Q: The target is a DUF3024 domain-containing protein from Actinomycetes: MAAIPELALRQIERWCAQRVPEHLQDRIRVECRPRGRAVTIVELRAPWSPQAGPDWSEQKIAQLRFDEFGIWSVWWADRNGKWLSYPDAPVASTPPALLAEIDRNPGGVFWG

The starting minibinder is: QVRITRDNVREVRIIDKEGNRAFVEVTLDDGRADVFLLIGENAAIRDDRDARRRFYVYLDRRYQ

Predicted complex (target, then binder):
């Protein structure tokens, strides 16, 4: 069973790093979490105050999935954290087209 | 932790914009402030009142 290609993972990582300008990175970040054949994109938010503790909060934004045929798909998270597709969601052999779809944010399903 | 509602938002300010992304700072009545990322049509905002309106759309979709 083939793992996700390293180039694809680096493309996703680079895209995530470019979402938030450097001067805001101490307050909000976008990161990716590879696991198996999926890469989950999350938004992290700094704790509200010193009394809230040191842990950043995490919100699911999107999940990219790499199937056995080498095809990527993109999924969004509903309010309960369940991954859903949508009509006419694109598929592609490499991540950039799907990352562009997340940036297009159709109907606000990824970023609101 | 603290739940954000329309009733406890004191201020929404645009603190950065880049292409189709807008970063808004939301300050609550208790002084707590967080930064939110708006993308696409919600990032096409002109002033802080418009940013508040777009943030409420975001809030309704993500938290309500």
């Amino acid at each position: 069973m083939a793992a996700i290609p390293e180039l694809a993972l680096r493309q996703i990582e680079r895209w995530c790093a470019q979402r938030v300008p450097e001067h805001l990175q101490d307050r909000i970040r976008v990161e990716c979490r590879p696991r198996g054949r999926a890469v989950t994109i999350v938004e992290l938010r700094a704790p509200w105050s010193p009394q809230a503790g040191p842990d950043w909060s995490e919100q699911k934004i999107a999940q990219l999935r790499f199937d056995e045929f080498g095809i990527w798909s993109v999924w969004w998270a509903d309010r309960n954290g369940k991954w859903l597709s949508y009509p006419d969601a694109p598929v592609a052999s490499t991540p950039p087209a799907l990352l562009a779809e997340i940036d297009r944010n159709p109907g606000g399903v990824f970023w609101g | 932790q603290v739940r954000i509602t329309r009733d406890n938002v004191r201020e929404v300010r645009i603190i950065d914009k880049e292409g189709n992304r807008a970063f808004v700072e939301v300050t609550l009545d208790d002084g707590r402030a967080d930064v939110f990322l708006l993308i696409g049509e919600n990032a096409a905002i002109r002033d802080d009142r418009d940013a508040r309106r777009r943030f409420y759309v975001y809030l309704d979709r993500r938290y309500q």

A: Every structure and outcome here comes from computational prediction, not from measurement.

Q: Does R62H with Y63F reduce the binder's affinity?

A: No, predicted affinity holds, so the start remains the baseline. In the binder's helix, His62 hydrogen-bonds to the backbone of target Gly108, whereas Arg62 reaches that of Phe110. Phe63 takes over the packing against target Gln59, which may compensate.

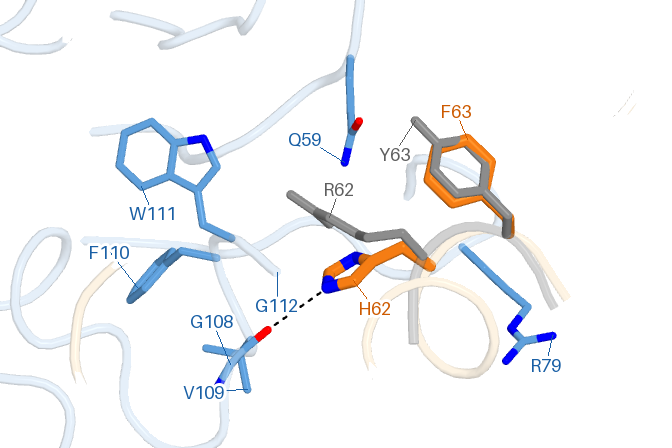
R62H and Y63F near target Gln59, Gly108 and Phe110, with old side chains gray, new ones orange and target residues blue. The close-ups each come from a single predicted structure, whose polar contacts are dashed; the text counts only contacts that most of the models share.

Q: Is D34W with Y63F an improvement?

A: No, it's predicted to be on par. On the binder's third strand, Trp34 keeps the aspartate's contact with target Arg45 and adds Trp48, while Phe63 only grazes target Gln59. The added aromatic surface brings no evident benefit.

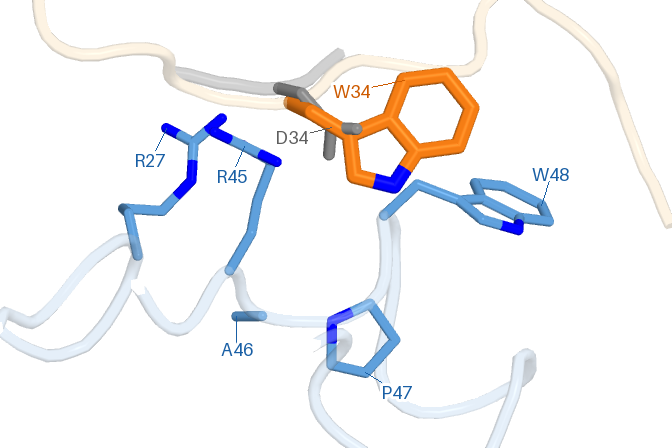
D34W beside target Arg45 and Trp48.

Q: Would R21L, F23Y, I39H and R62Y together raise or lower binding?

A: Neither, in the prediction. Binder His39 adds hydrogen bonds to the target backbone at Ile102, Phe110 and Gly112, and Tyr23 adds one at Arg19. However, the bonds from binder Arg21 and Arg62 disappear, so gains and losses may cancel.

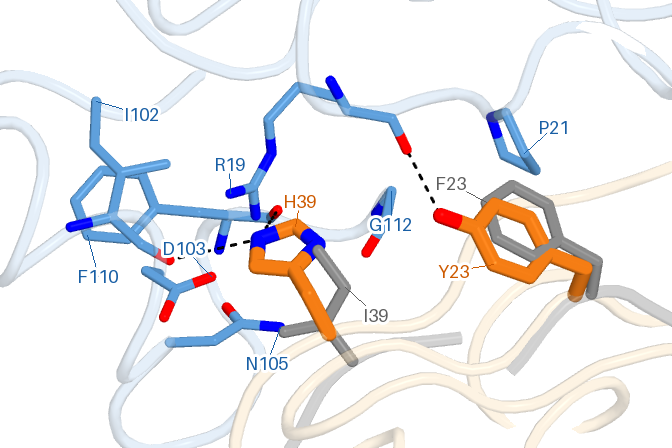
I39H and F23Y with target Arg19, Ile102, Phe110 and Gly112.

Q: Could R13K with R32A give a tighter hold?

A: Yes, a tighter predicted hold, and this becomes the baseline. Binder Ala32 rests against target Trp48 as the arginine does, but binder Val2 and Val26 now join it. A smaller side chain may let that ring settle among nonpolar groups. Binder position 13 has no steady target contact either way, though its effect isn't isolated.

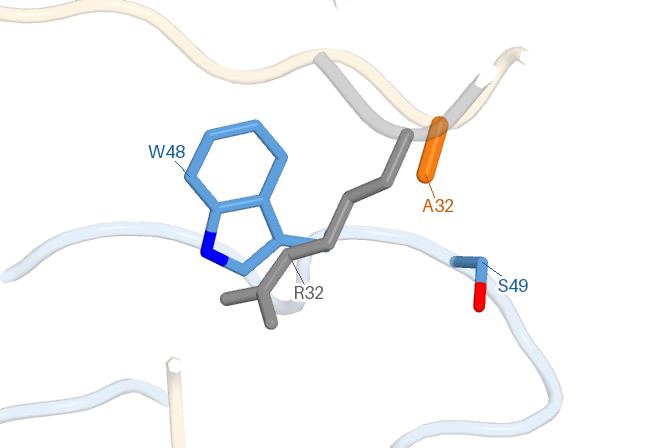
R32A near target Trp48 and Ser49.

Q: Does the design with F23Y, V26W, D34F and N42T lose or gain affinity?

A: It loses a great deal of predicted affinity. Binder positions 4 and 26 part from target Trp48, and position 34 from Arg45. Binder Tyr23 bonds to target Arg19's backbone but gives up Val20 and Ile28. Crowding around Trp48 is plausible, although no single replacement can be blamed.

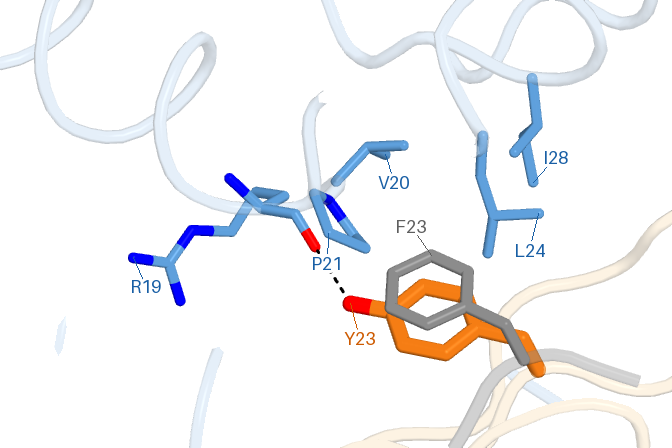
F23Y among target Arg19, Val20, Pro21, Leu24 and Ile28.

Q: Should E18Q with F36I be considered a downgrade?

A: Yes, a large predicted downgrade. Binder position 18 still touches target Pro21. Binder Phe36 spans target Arg45 and Trp48, whereas Ile36 reaches only Arg45. Losing the ring may cost more than a new salt bridge from binder Asp34 to Arg45 returns.

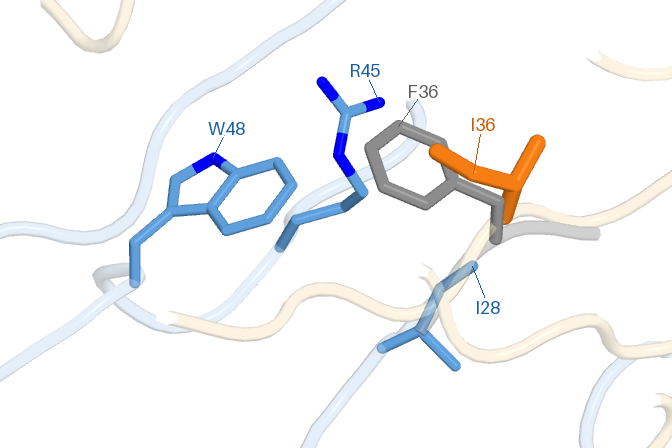
F36I beside target Arg45 and Trp48.

Q: Does D34S with I39V reduce affinity?

A: No, it raises predicted affinity, and both replacements enter the baseline. Binder Ser34 keeps target Trp48 but leaves Arg45. Binder Val39 leaves target Asp103, stays against Asn105 and Trp111, and gains hydrogen bonds from its backbone to Asn105 and Gly112. Smaller side chains may let the third strand sit closer.

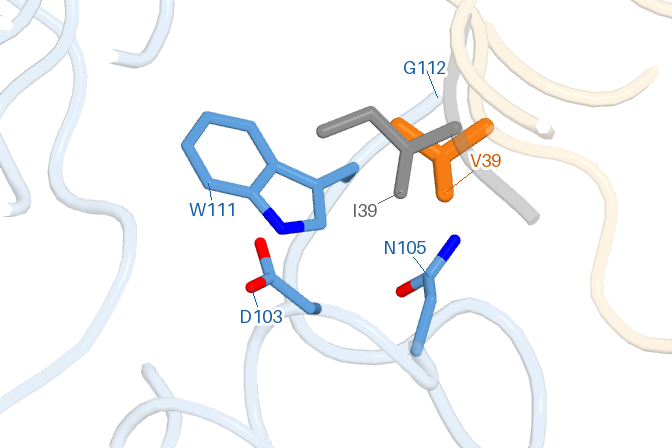
I39V with target Asp103, Asn105, Trp111 and Gly112.

Q: Is I15V with N42L an improvement over that baseline?

A: No, it's computed to be level. Binder Val15 sits against target Leu24, which the isoleucine only brushes. In a binder loop, neither Asn42 nor Leu42 makes steady target contact.

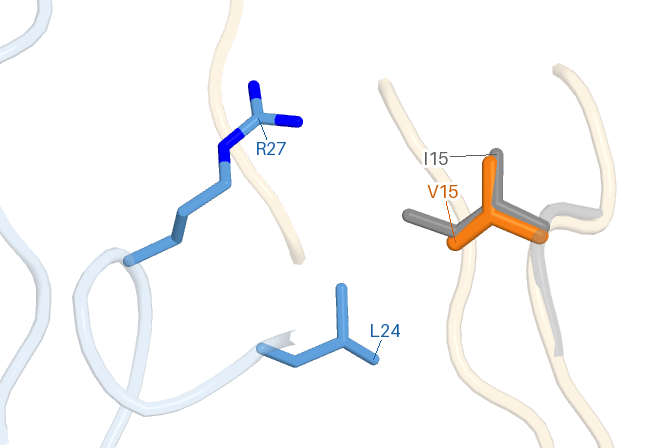
I15V near target Leu24 and Arg27.

Q: Would F36Q with V39E be expected to raise or lower binding?

A: Lower it sharply, by prediction. Binder Gln36 lacks the phenylalanine's contact with target Trp48. Binder Glu39 forms a salt bridge with target Arg19, but loses the backbone bond to Gly112 and brings negative charge close to Asp103. Lost packing and repulsion could both contribute.

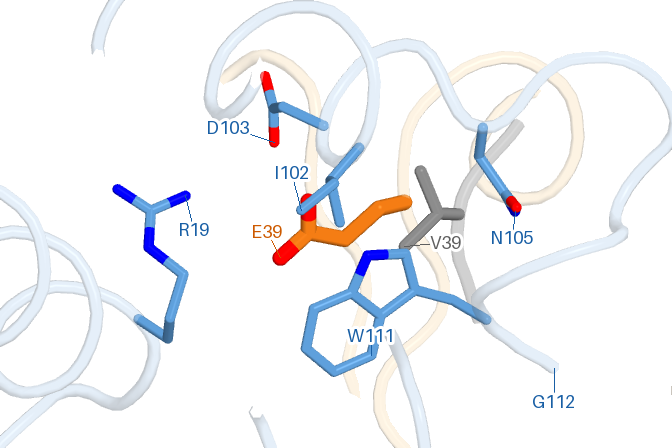
V39E near target Arg19, Asp103 and Trp111.

Q: Could N20R, S34W, L37I and E41R tighten the hold?

A: No, the modelled hold is looser. Binder Trp34 and Ile37 touch more of the target, but Arg20 and Arg41 forfeit hydrogen bonds to the backbones of target Asp103 and Gly107, respectively. Binder Val26 and Phe36 also separate from target Trp48, which may outweigh the gains.

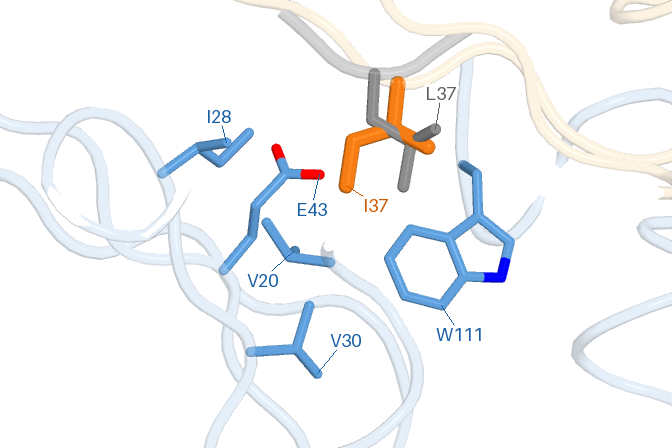
L37I among target Ile28, Glu43 and Trp111.

Q: Does L37Y with Y58E lose or gain affinity?

A: Predicted affinity falls steeply. Binder Tyr37 lies against target Trp111 as the leucine does, while Glu58 keeps target Gly112 but loses the tyrosine's hydrogen bond to Gln59. These modest contact changes don't explain so large a drop.

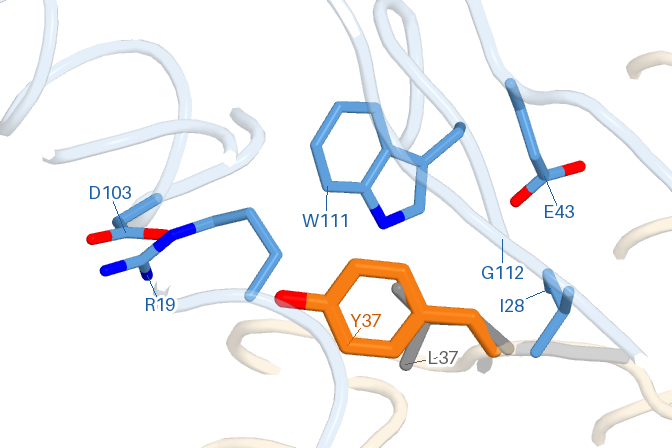
L37Y near target Ile28, Glu43 and Trp111.

Q: Is E25D with E41L a downgrade?

A: No, essentially a lateral move in the prediction. Binder Asp25 preserves the salt bridge to target Arg27, suggesting that either acid serves. Binder Leu41 merely skims the target loop where Glu41 bonds to Gly107's backbone, at little apparent cost.

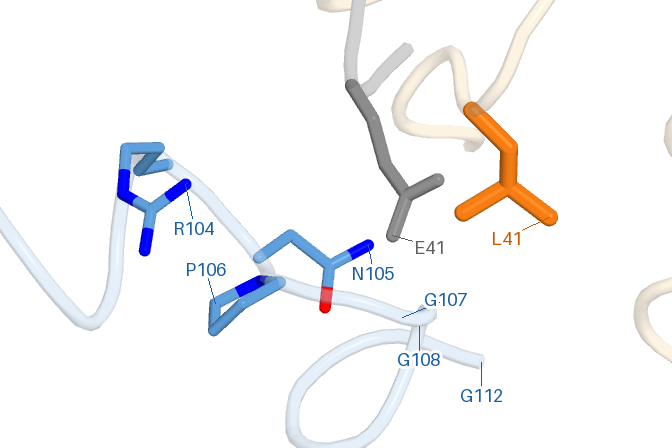
E41L beside target Asn105, Pro106 and Gly107.

Q: Does L38I with E41K reduce affinity?

A: No, computed affinity stays about the same. Binder position 38 keeps touching target Gly112, while Lys41 lets go of target Asn105, Pro106 and Gly107. Again, the glutamate's contacts look dispensable.

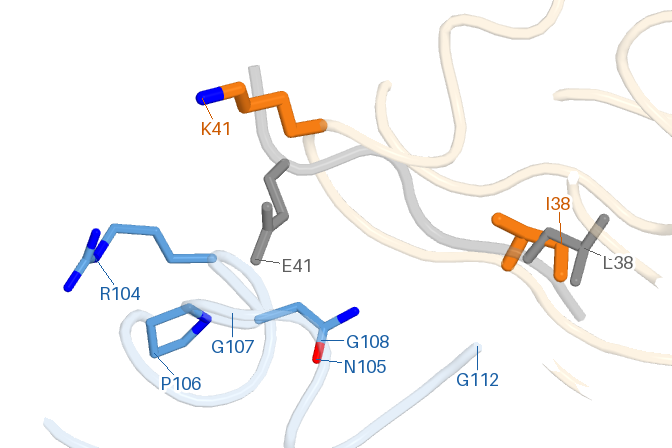
E41K and L38I with target Asn105, Gly107 and Gly112.

Q: Is F23V with A33E an improvement?

A: No, it's a large predicted step backward. Binder Phe23 covers target Val20, Pro21, Leu24 and Ile28, but Val23 retains only Leu24. Binder Glu33 leans on target Trp48, the binder shifts position, and its Glu25 loses the salt bridge to target Arg27. An underfilled nonpolar patch is a likely cause, though Glu33 may share responsibility.

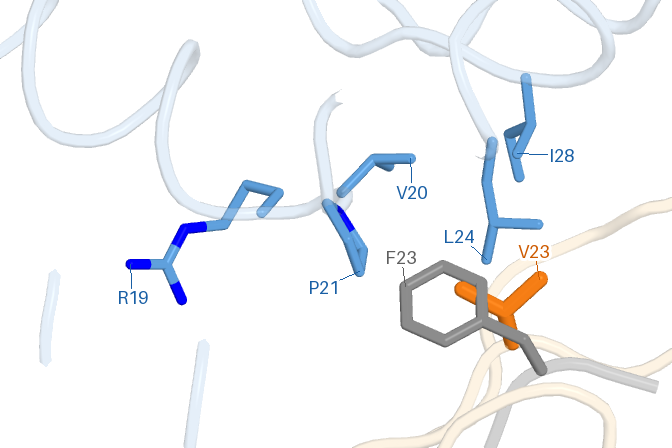
F23V facing target Val20, Pro21, Leu24 and Ile28.

Q: Would N42L, I45V, R49A and R53E raise or lower binding?

A: They're expected to raise it, and all join the baseline. Binder Leu42 just brushes target Gly112, and the other replaced positions have no steady target contact before or after. Elsewhere, binder Arg21 regains a bond to target Gln18's backbone and binder Arg61 meets Gly112, while other contacts lapse. The contacts give no clear explanation, so the effect may be indirect.

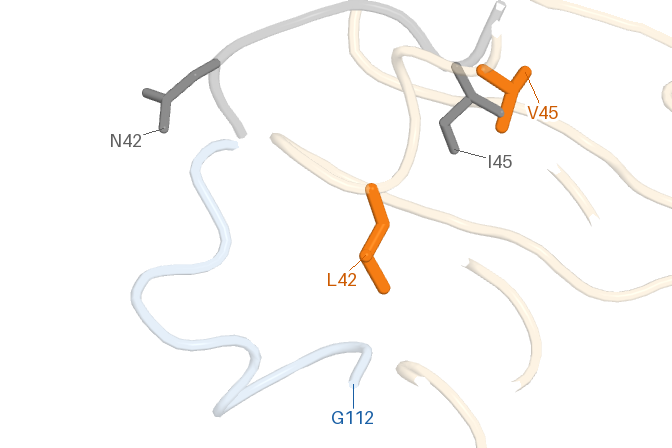
N42L and I45V near target Gly112, with the old binder laid onto the new pose.

Q: Could V2M with I4F give a tighter hold?

A: No, the predicted hold stays similar. Both larger side chains lose touch with target Trp48, as do binder Val26, Leu28 and Ser34. Apparently, not every contact with that ring is essential.

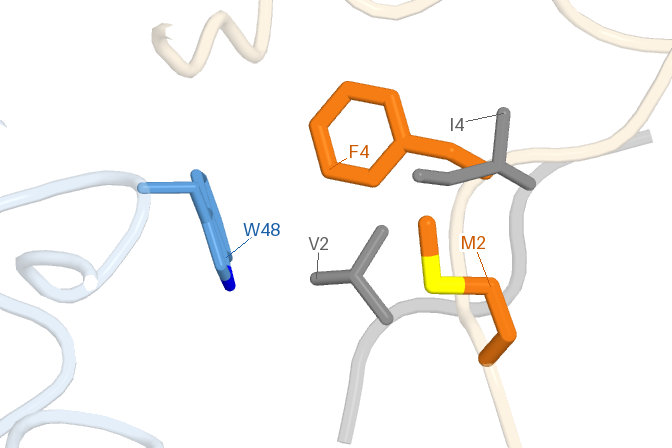
I4F and V2M near target Trp48.

Q: Which design comes out best overall?

A: The one carrying R13K, R32A, D34S, I39V, N42L, I45V, R49A and R53E. It is predicted to bind far better than the start, with a confidently modelled interface: QVRITRDNVREVKIIDKEGNRAFVEVTLDDGAASVFLLVGELAAVRDDADARERFYVYLDRRYQ

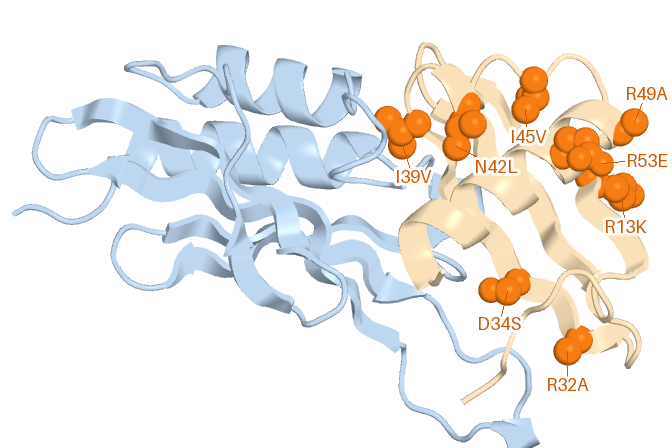
The whole final complex, with the target pale blue, the binder pale orange and side chains that differ from the start as orange spheres.

Q: What does this target want from a binder?

A: The predictions favor a largely nonpolar sheet face. Binder Phe23 fills the patch formed by target Val20, Pro21, Leu24 and Ile28, and binder Phe36 spans target Arg45 and Trp48. Small residues, Ala32 and Ser34, suit the binder surface beside Trp48. Aliphatic binder Leu37 and Val39 meet target Trp111, and the backbones of binder Val35 and Val39 bond to target Arg45 and Asn105, respectively.

Polar contacts surround that face. An acid at binder position 25 pairs with target Arg27, and binder Asp16 bonds to target His23. Binder Arg21 and Arg62 reach the target backbone, though both appear replaceable, as does Glu41.

The predictions disfavor designs that remove the ring at binder position 23 or 36, add bulk at both 26 and 34, place an acid near target Asp103, or combine binder Tyr37 with Glu58. Each of those lessons is an inference from replacements made in groups. Extra contacts alone promise little here, and the favored designs mostly trim side chains while keeping the aromatic anchors.